Target, a PASTA domain-containing protein from Citroniella saccharovorans: MTENNLIGKVEVPDILNLKFKDARSILDSMHLSYDEHKGDSVISYQKPSAGFYVEEGSYIYIETNE

Starting design, an 89-residue minibinder: QSESRESPAYLEFLRLQREIHELMKEMPRSKDLRRLVDRFWDNQQRAAELAAEEGELSDEEWQEFVAEEESIYRELLILREEQRKRRAQ

Modelled complex:
Amino acid sequence: MTENNLIGKVEVPDILNLKFKDARSILDSMHLSYDEHKGDSVISYQKPSAGFYVEEGSYIYIETNE
Amino acid sequence: QSESRESPAYLEFLRLQREIHELMKEMPRSKDLRRLVDRFWDNQQRAAELAAEEGELSDEEWQEFVAEEESIYRELLILREEQRKRRAQ
Repeated sequence: MTENNLIGKVEVPDILNLKFKDARSILDSMHLSYDEHKGDSVISYQKPSAGFYVEEGSYIYIETNE
Repeated sequence: QSESRESPAYLEFLRLQREIHELMKEMPRSKDLRRLVDRFWDNQQRAAELAAEEGELSDEEWQEFVAEEESIYRELLILREEQRKRRAQ
């Protein structure tokens, strides 16, 4: 079976407990979108969870501890 | 995704997903928003799990997930309006 259902799909990374600036680098490299947070703030919540497959350009919802 | 492109409900599922994401980007973080975000991704995960299990969902199956998206979207709009009213006070 081919992986055609995964063409253009990206596995969501685990960005919990990273500083936002470090998560931003990962998300940018994976072509995922997000809203901007303070670079030194620590990510406390993400959706979808790590391991979920999404389309390129998909929005990752983020909260930080500030 | 190509095999589902003729399902009207699947196309609506994708459209609502985009609309919901755009709302979430602009809304202040709050416990109420987080609960709706959780509901949204629970729905997305259930759809993905069922699709993996069945290989392809029927239009009727997609419609059930769309109905949940519609409910979430409506609640997001209500929450956004409440947030806007609080800022105007």

The site combined strand residues of the target, including Y45, K47, F52, V54, Y61 and E63, with loop residues such as D35, P48 and Y59. In the starting design, H21 and K25 of the binder's second helix lay against target Y59, and R29 in the following loop formed a salt bridge with target D35. The third helix ran across the strands, presenting L33, R34, V37, D38, W41 and Q45. All structures and outcomes described here were computed, and none was tested experimentally. Each design was made from, and compared with, the best one up to that point, termed the baseline.

H21->Q, in the second helix, was predicted to leave the stability of the complex about the same. The histidine had packed against target Y59, whereas the glutamine hydrogen-bonded to that residue's backbone. Nearby, binder R29 lost its hydrogen bonds to target Y59 and I62 and its packing on E63, but picked up H37, while binder R34 packed more broadly. These gains and losses may have cancelled, and the mutation was not kept.

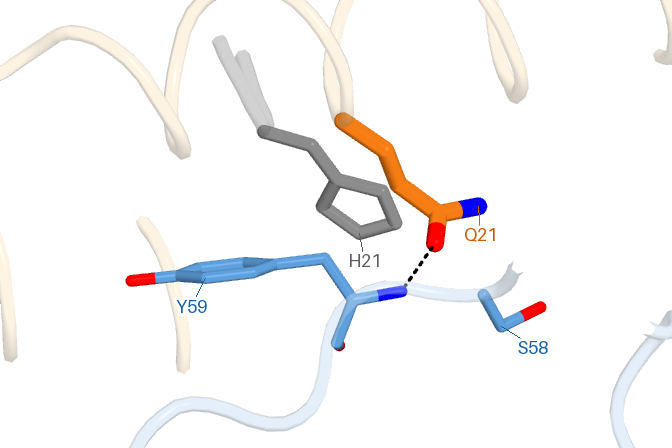
H21->Q beside target S58 and Y59, with the old side chain in gray, the new one in orange and target residues in blue. Dashes in these pictures mark polar contacts in a single prediction; only those that persist from model to model count as bonds in the text.

Q45->I, on the third helix, was predicted to destabilize the complex. Both side chains packed on target F52, so the contacts did not explain the loss. Although isoleucine might seem a natural partner for an aromatic ring, it branches close to the backbone and may have fitted less comfortably than the flexible glutamine. Q45 was retained.

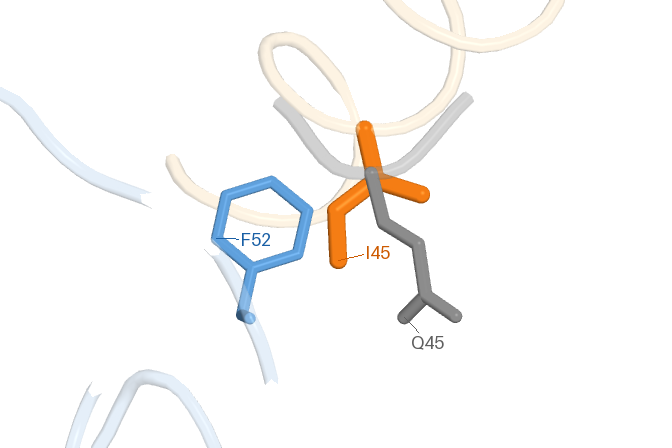
Q45->I next to target F52.

The design carrying K25->R was predicted to stabilize the complex. The lysine, on the second helix, had only packed against target Y59. Arginine preserved that contact and added a hydrogen bond to target S33. Its longer reach and multiple hydrogen-bond donors probably allowed it to lie along the ring while engaging the neighboring loop. This design became the baseline.

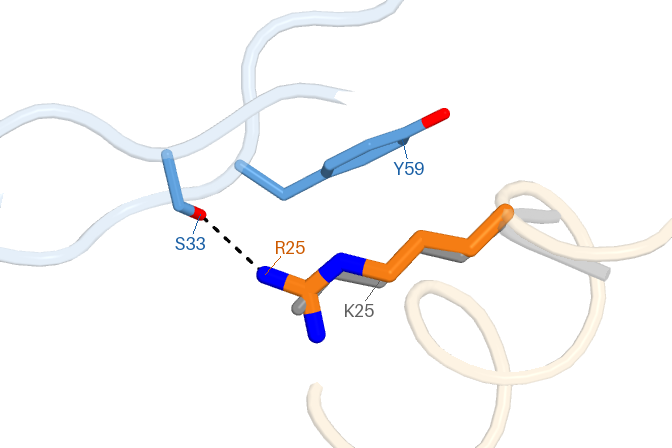
K25->R with target S33 and Y59.

H21->Q, M27->I and S30->G, introduced together, were predicted to stabilize the complex. This time Q21 both packed on target Y59 and hydrogen-bonded to its backbone. In the binder's loop, position 27 made no persistent target contact with either side chain, and G30 only grazed target Y61 and E63, much as the serine had grazed E63. Elsewhere, binder M24 came to rest on Y59 and binder R18 formed a salt bridge with target E55, while R29 again exchanged several contacts for packing on target H37.

Glycine may have let the loop settle differently, but no single mutation could be credited, particularly as H21->Q alone had been neutral on the earlier baseline. All three were carried forward.

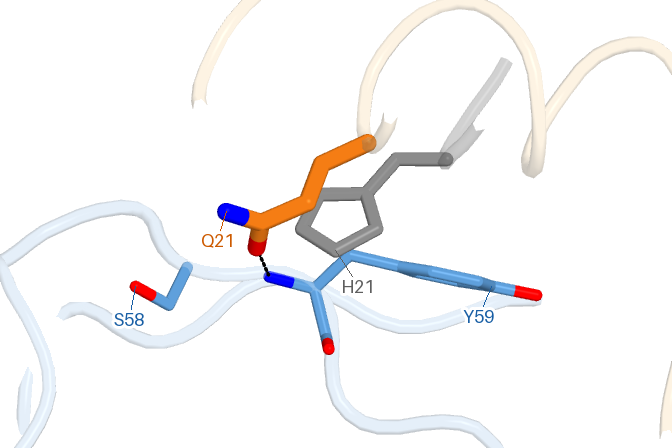
H21->Q near target S58 and Y59.

For L33->Y, on the third helix, the prediction was a large destabilization. The tyrosine packed on target Y61 as the leucine had, but the binder shifted on the target, and its R29 left target H37 and hydrogen-bonded to Y59. The larger, rigid ring probably could not occupy the leucine's space without displacing the helix. Leucine was kept.

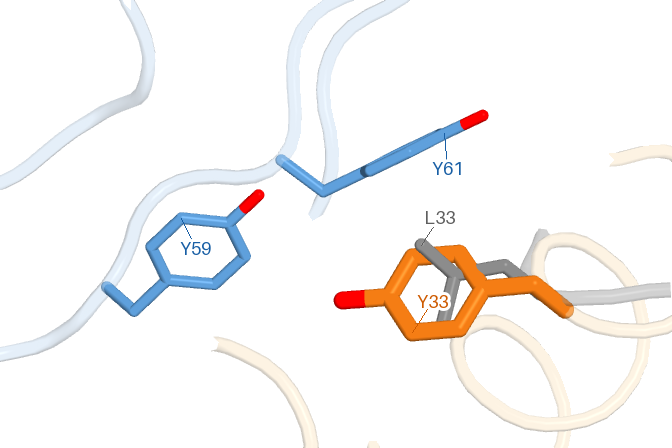
L33->Y with target Y59 and Y61.

R29->K, in the binder's loop, made little difference to predicted stability. Lysine reproduced the arginine's salt bridge with target D35 and its packing on H37 and Y61, although the separate bridge between binder R18 and target E55 disappeared. The guanidinium group therefore seemed to offer nothing essential here. The baseline was unchanged.

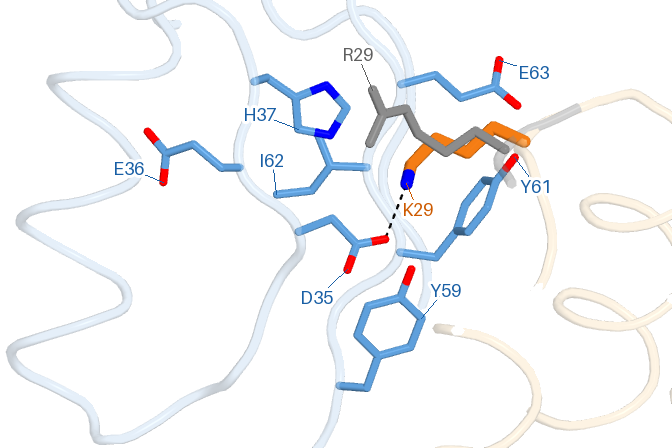
R29->K among target D35, H37, Y59, Y61 and E63.

A design combining R34->F, W41->V and Q44->E on the third helix was predicted to destabilize the complex severely. No reliable placement of the binder emerged, so the new contacts could not be read. In the baseline, R34 had packed on target Y45 and Y61 and paired with E63, W41 had spanned target K47, P48, F52 and V54, and Q44 had only brushed F52. Valine is too small to cover the surface of a tryptophan, and phenylalanine cannot form a salt bridge. Either loss could have mattered, but the effects were not separable, and the design was discarded.

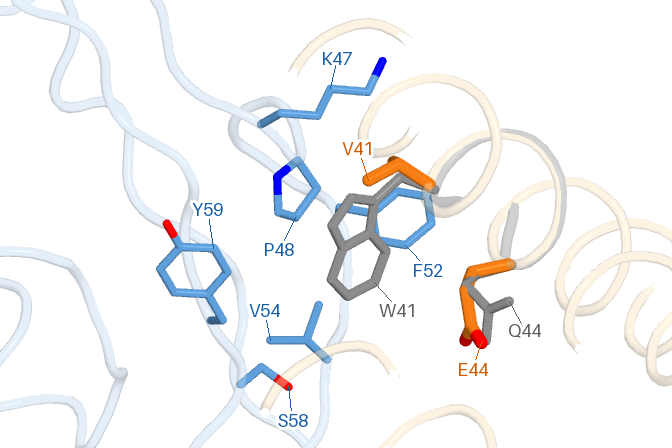
W41->V and Q44->E laid onto the baseline's pose, near target K47, P48, F52 and V54.

V37->E alone was predicted to destabilize the complex greatly. The valine, on the third helix, had nestled against target K47 and Y61, whereas the mutant could not be positioned with any certainty. A nearby lysine might suggest room for an acid, but much of a lysine side chain is hydrocarbon. The likely explanation was that a longer, charged residue was forced into a snug nonpolar contact, where shedding its water would be costly. V37 was retained.

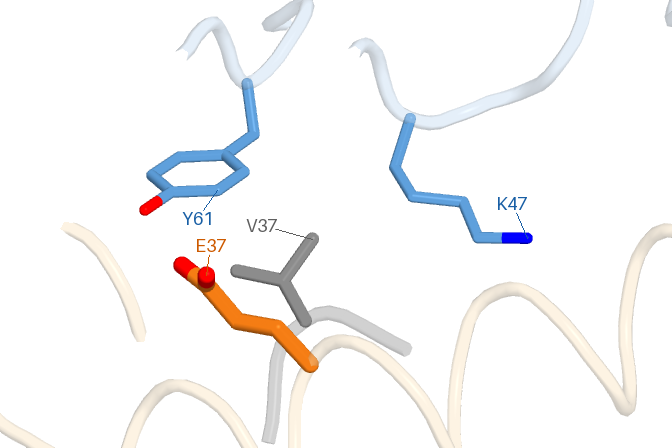
V37->E with target K47 and Y61.

Together, Q21->H, V37->Y and Q45->L were predicted to cause a large destabilization. The binder's position was too uncertain to assign contacts. The mutations replaced the residue bonded to the backbone of target Y59, the valine against target K47 and Y61, and the glutamine on target F52. Histidine at 21 had been compatible with earlier designs, which made crowding by tyrosine at 37 a plausible suspect, though it was not tested alone. None of the three was adopted.

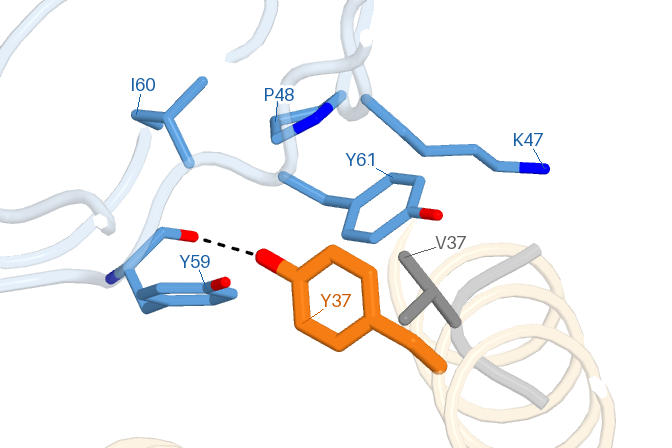
V37->Y among target K47, P48, Y59, I60 and Y61.

R34->L was predicted to destabilize the complex. Leucine maintained the packing on target Y45 and Y61 but could not replace the salt bridge to E63. Binder D38 gained a salt bridge with target K47, while binder R18 lost its own with E55. The result suggested that arginine suited this helix position by serving two purposes, with its stem against the tyrosines and its charged tip at the glutamate. The baseline kept R34.

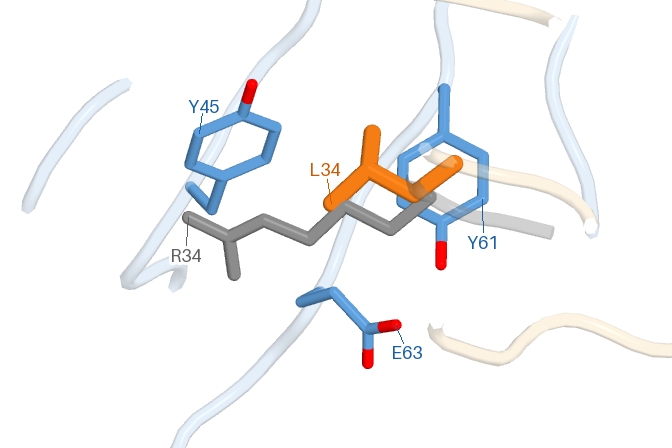
R34->L with target Y45, Y61 and E63.

The conservative mutation M24->L, in the second helix, was also predicted to destabilize the complex. Both residues packed on target Y59, and the contacts gave no clear reason for the difference. The unbranched, flexible methionine may simply have conformed better to the ring, and it was retained.

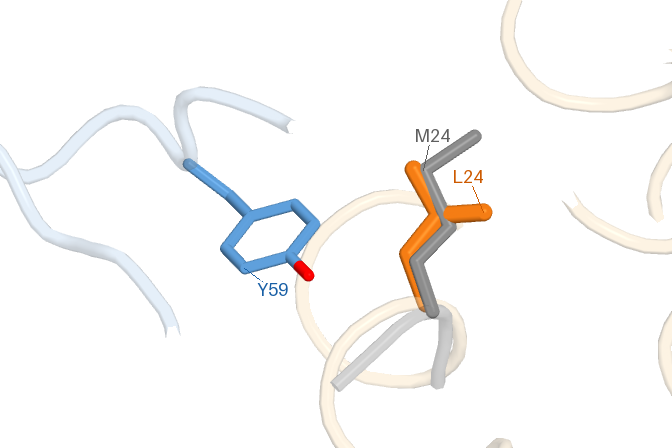
M24->L against target Y59.

With G30->Y, V37->L and D38->L, predicted stability fell. The binder moved, and Y30 in its loop found no lasting partner. L37 packed on target Y59 and Y61 rather than K47 and Y61, while L38 packed on K47 and Y61 in place of the aspartate's hydrogen bond to target Y45. Binder W41 gained contacts with target S58 and the backbone of Y59, but binder R29 and L33 both came away from Y61. The added bulk appeared to rearrange the interface more than extend it, though no one mutation could be blamed. The design was set aside.

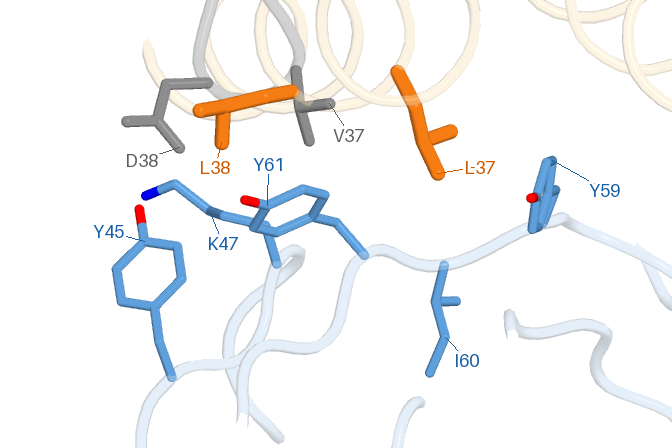
V37->L and D38->L with target Y45, K47, Y59 and Y61.

Shortening a side chain by Q21->N was predicted to destabilize the complex. Asparagine still hydrogen-bonded to the backbone of target Y59, but it packed on S58 instead of Y59. With one methylene fewer, it may have been less able to make that bond while fitting well against the loop. Q21 stayed in the baseline.

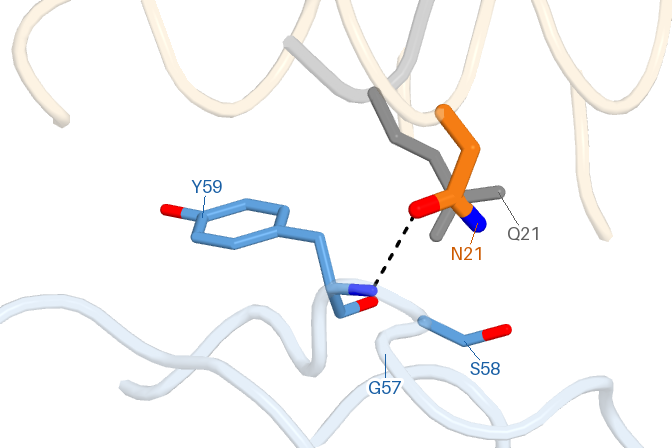
Q21->N beside target G57, S58 and Y59.

Q45->E was predicted neither to stabilize nor to destabilize the complex appreciably. Glutamate packed on target F52 just as glutamine had. Taken with the poorer result for isoleucine, this suggested that side-chain shape mattered more than charge at this position. The mutation was not carried forward.

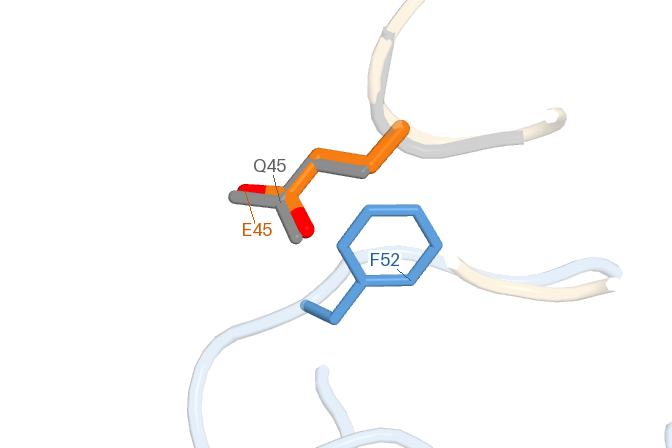
Q45->E next to target F52.

Predicted stability was also essentially unchanged by G30->P. Where glycine had made only glancing contact, proline packed on target Y61 and hydrogen-bonded to it through the binder's backbone. The binder shifted, with its R25 hydrogen-bonding to target S33 and the backbone of G57, but its R29 losing contact with target H37 and Y61. The stiffer loop seemed to trade one set of contacts for another of similar worth, and G30 remained.

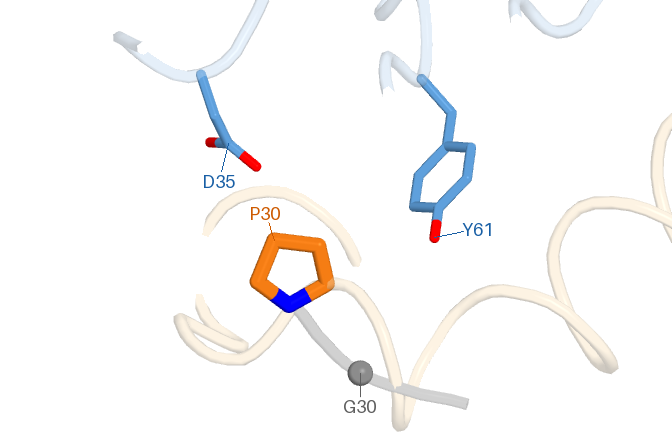
G30->P near target D35 and Y61, with the old binder laid onto the new pose.

R29->V was predicted to stabilize the complex. Valine gave up the salt bridge with target D35 and instead packed on that residue, while maintaining contact with H37 and Y61. The bridge from binder R18 to target E55 was lost as well. Since arginine and lysine had performed alike and valine did better, packing appeared to matter more here than charge. Exposed salt bridges often contribute little, and a compact side chain loses less freedom on binding. This design became the baseline.

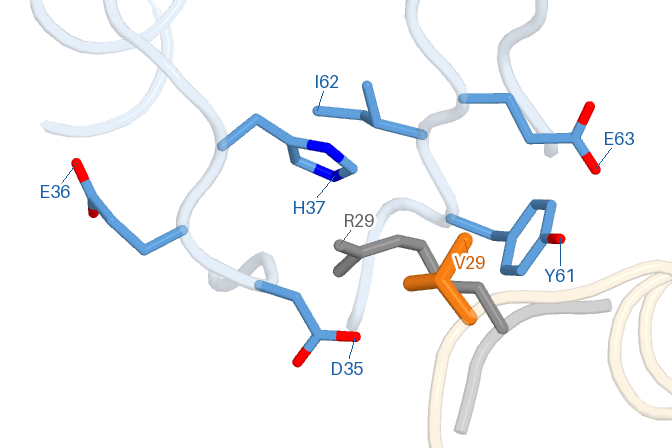
R29->V among target D35, H37, Y61 and E63.

The best design overall carried H21->Q, K25->R, M27->I, R29->V and S30->G. It was predicted to form a much more stable complex than the starting design, with a confidently modelled interface. In that model, binder R25 hydrogen-bonded to the backbone of target Y34, Q21 packed on target S58 while keeping its bond to Y59, G30 made a backbone hydrogen bond to target Y61, and D42 paired with target K47.

Final sequence: QSESRESPAYLEFLRLQREIQELMREIPVGKDLRRLVDRFWDNQQRAAELAAEEGELSDEEWQEFVAEEESIYRELLILREEQRKRRAQ

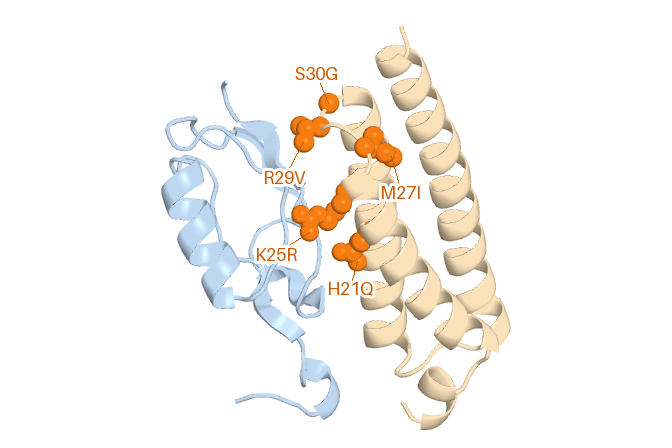
The whole final complex, with the target in pale blue, the binder in pale orange and side chains that differ from the start as orange spheres.

Overall, the predictions favored a binder that covered the target's exposed aromatic residues with closely fitted side chains. Around target Y61 and K47, they favored compact nonpolar residues at binder positions 29, 33 and 37, namely valine, leucine and valine. Around target Y59, they favored long, flexible ones: methionine at 24, arginine at 25 and glutamine at 21, the last two also supplying hydrogen bonds. Arginine at 34 was preferred to leucine, probably for its pairing with target E63. Binder W41 covered the patch around target P48, F52 and V54, and D38 bonded to target Y45, though neither was mutated alone. Glycine or proline served at binder position 30, and glutamine or glutamate at 45.

The predictions most strongly disfavored tyrosine at binder position 33 and glutamate at 37, and every design that enlarged V37 fared worse. They also weighed against shortening Q21 and against the branched replacements tried alone at 24 and 45. Neither added hydrophobicity nor a salt bridge was a dependable benefit in itself, and each appeared to help only where the side chain also fitted.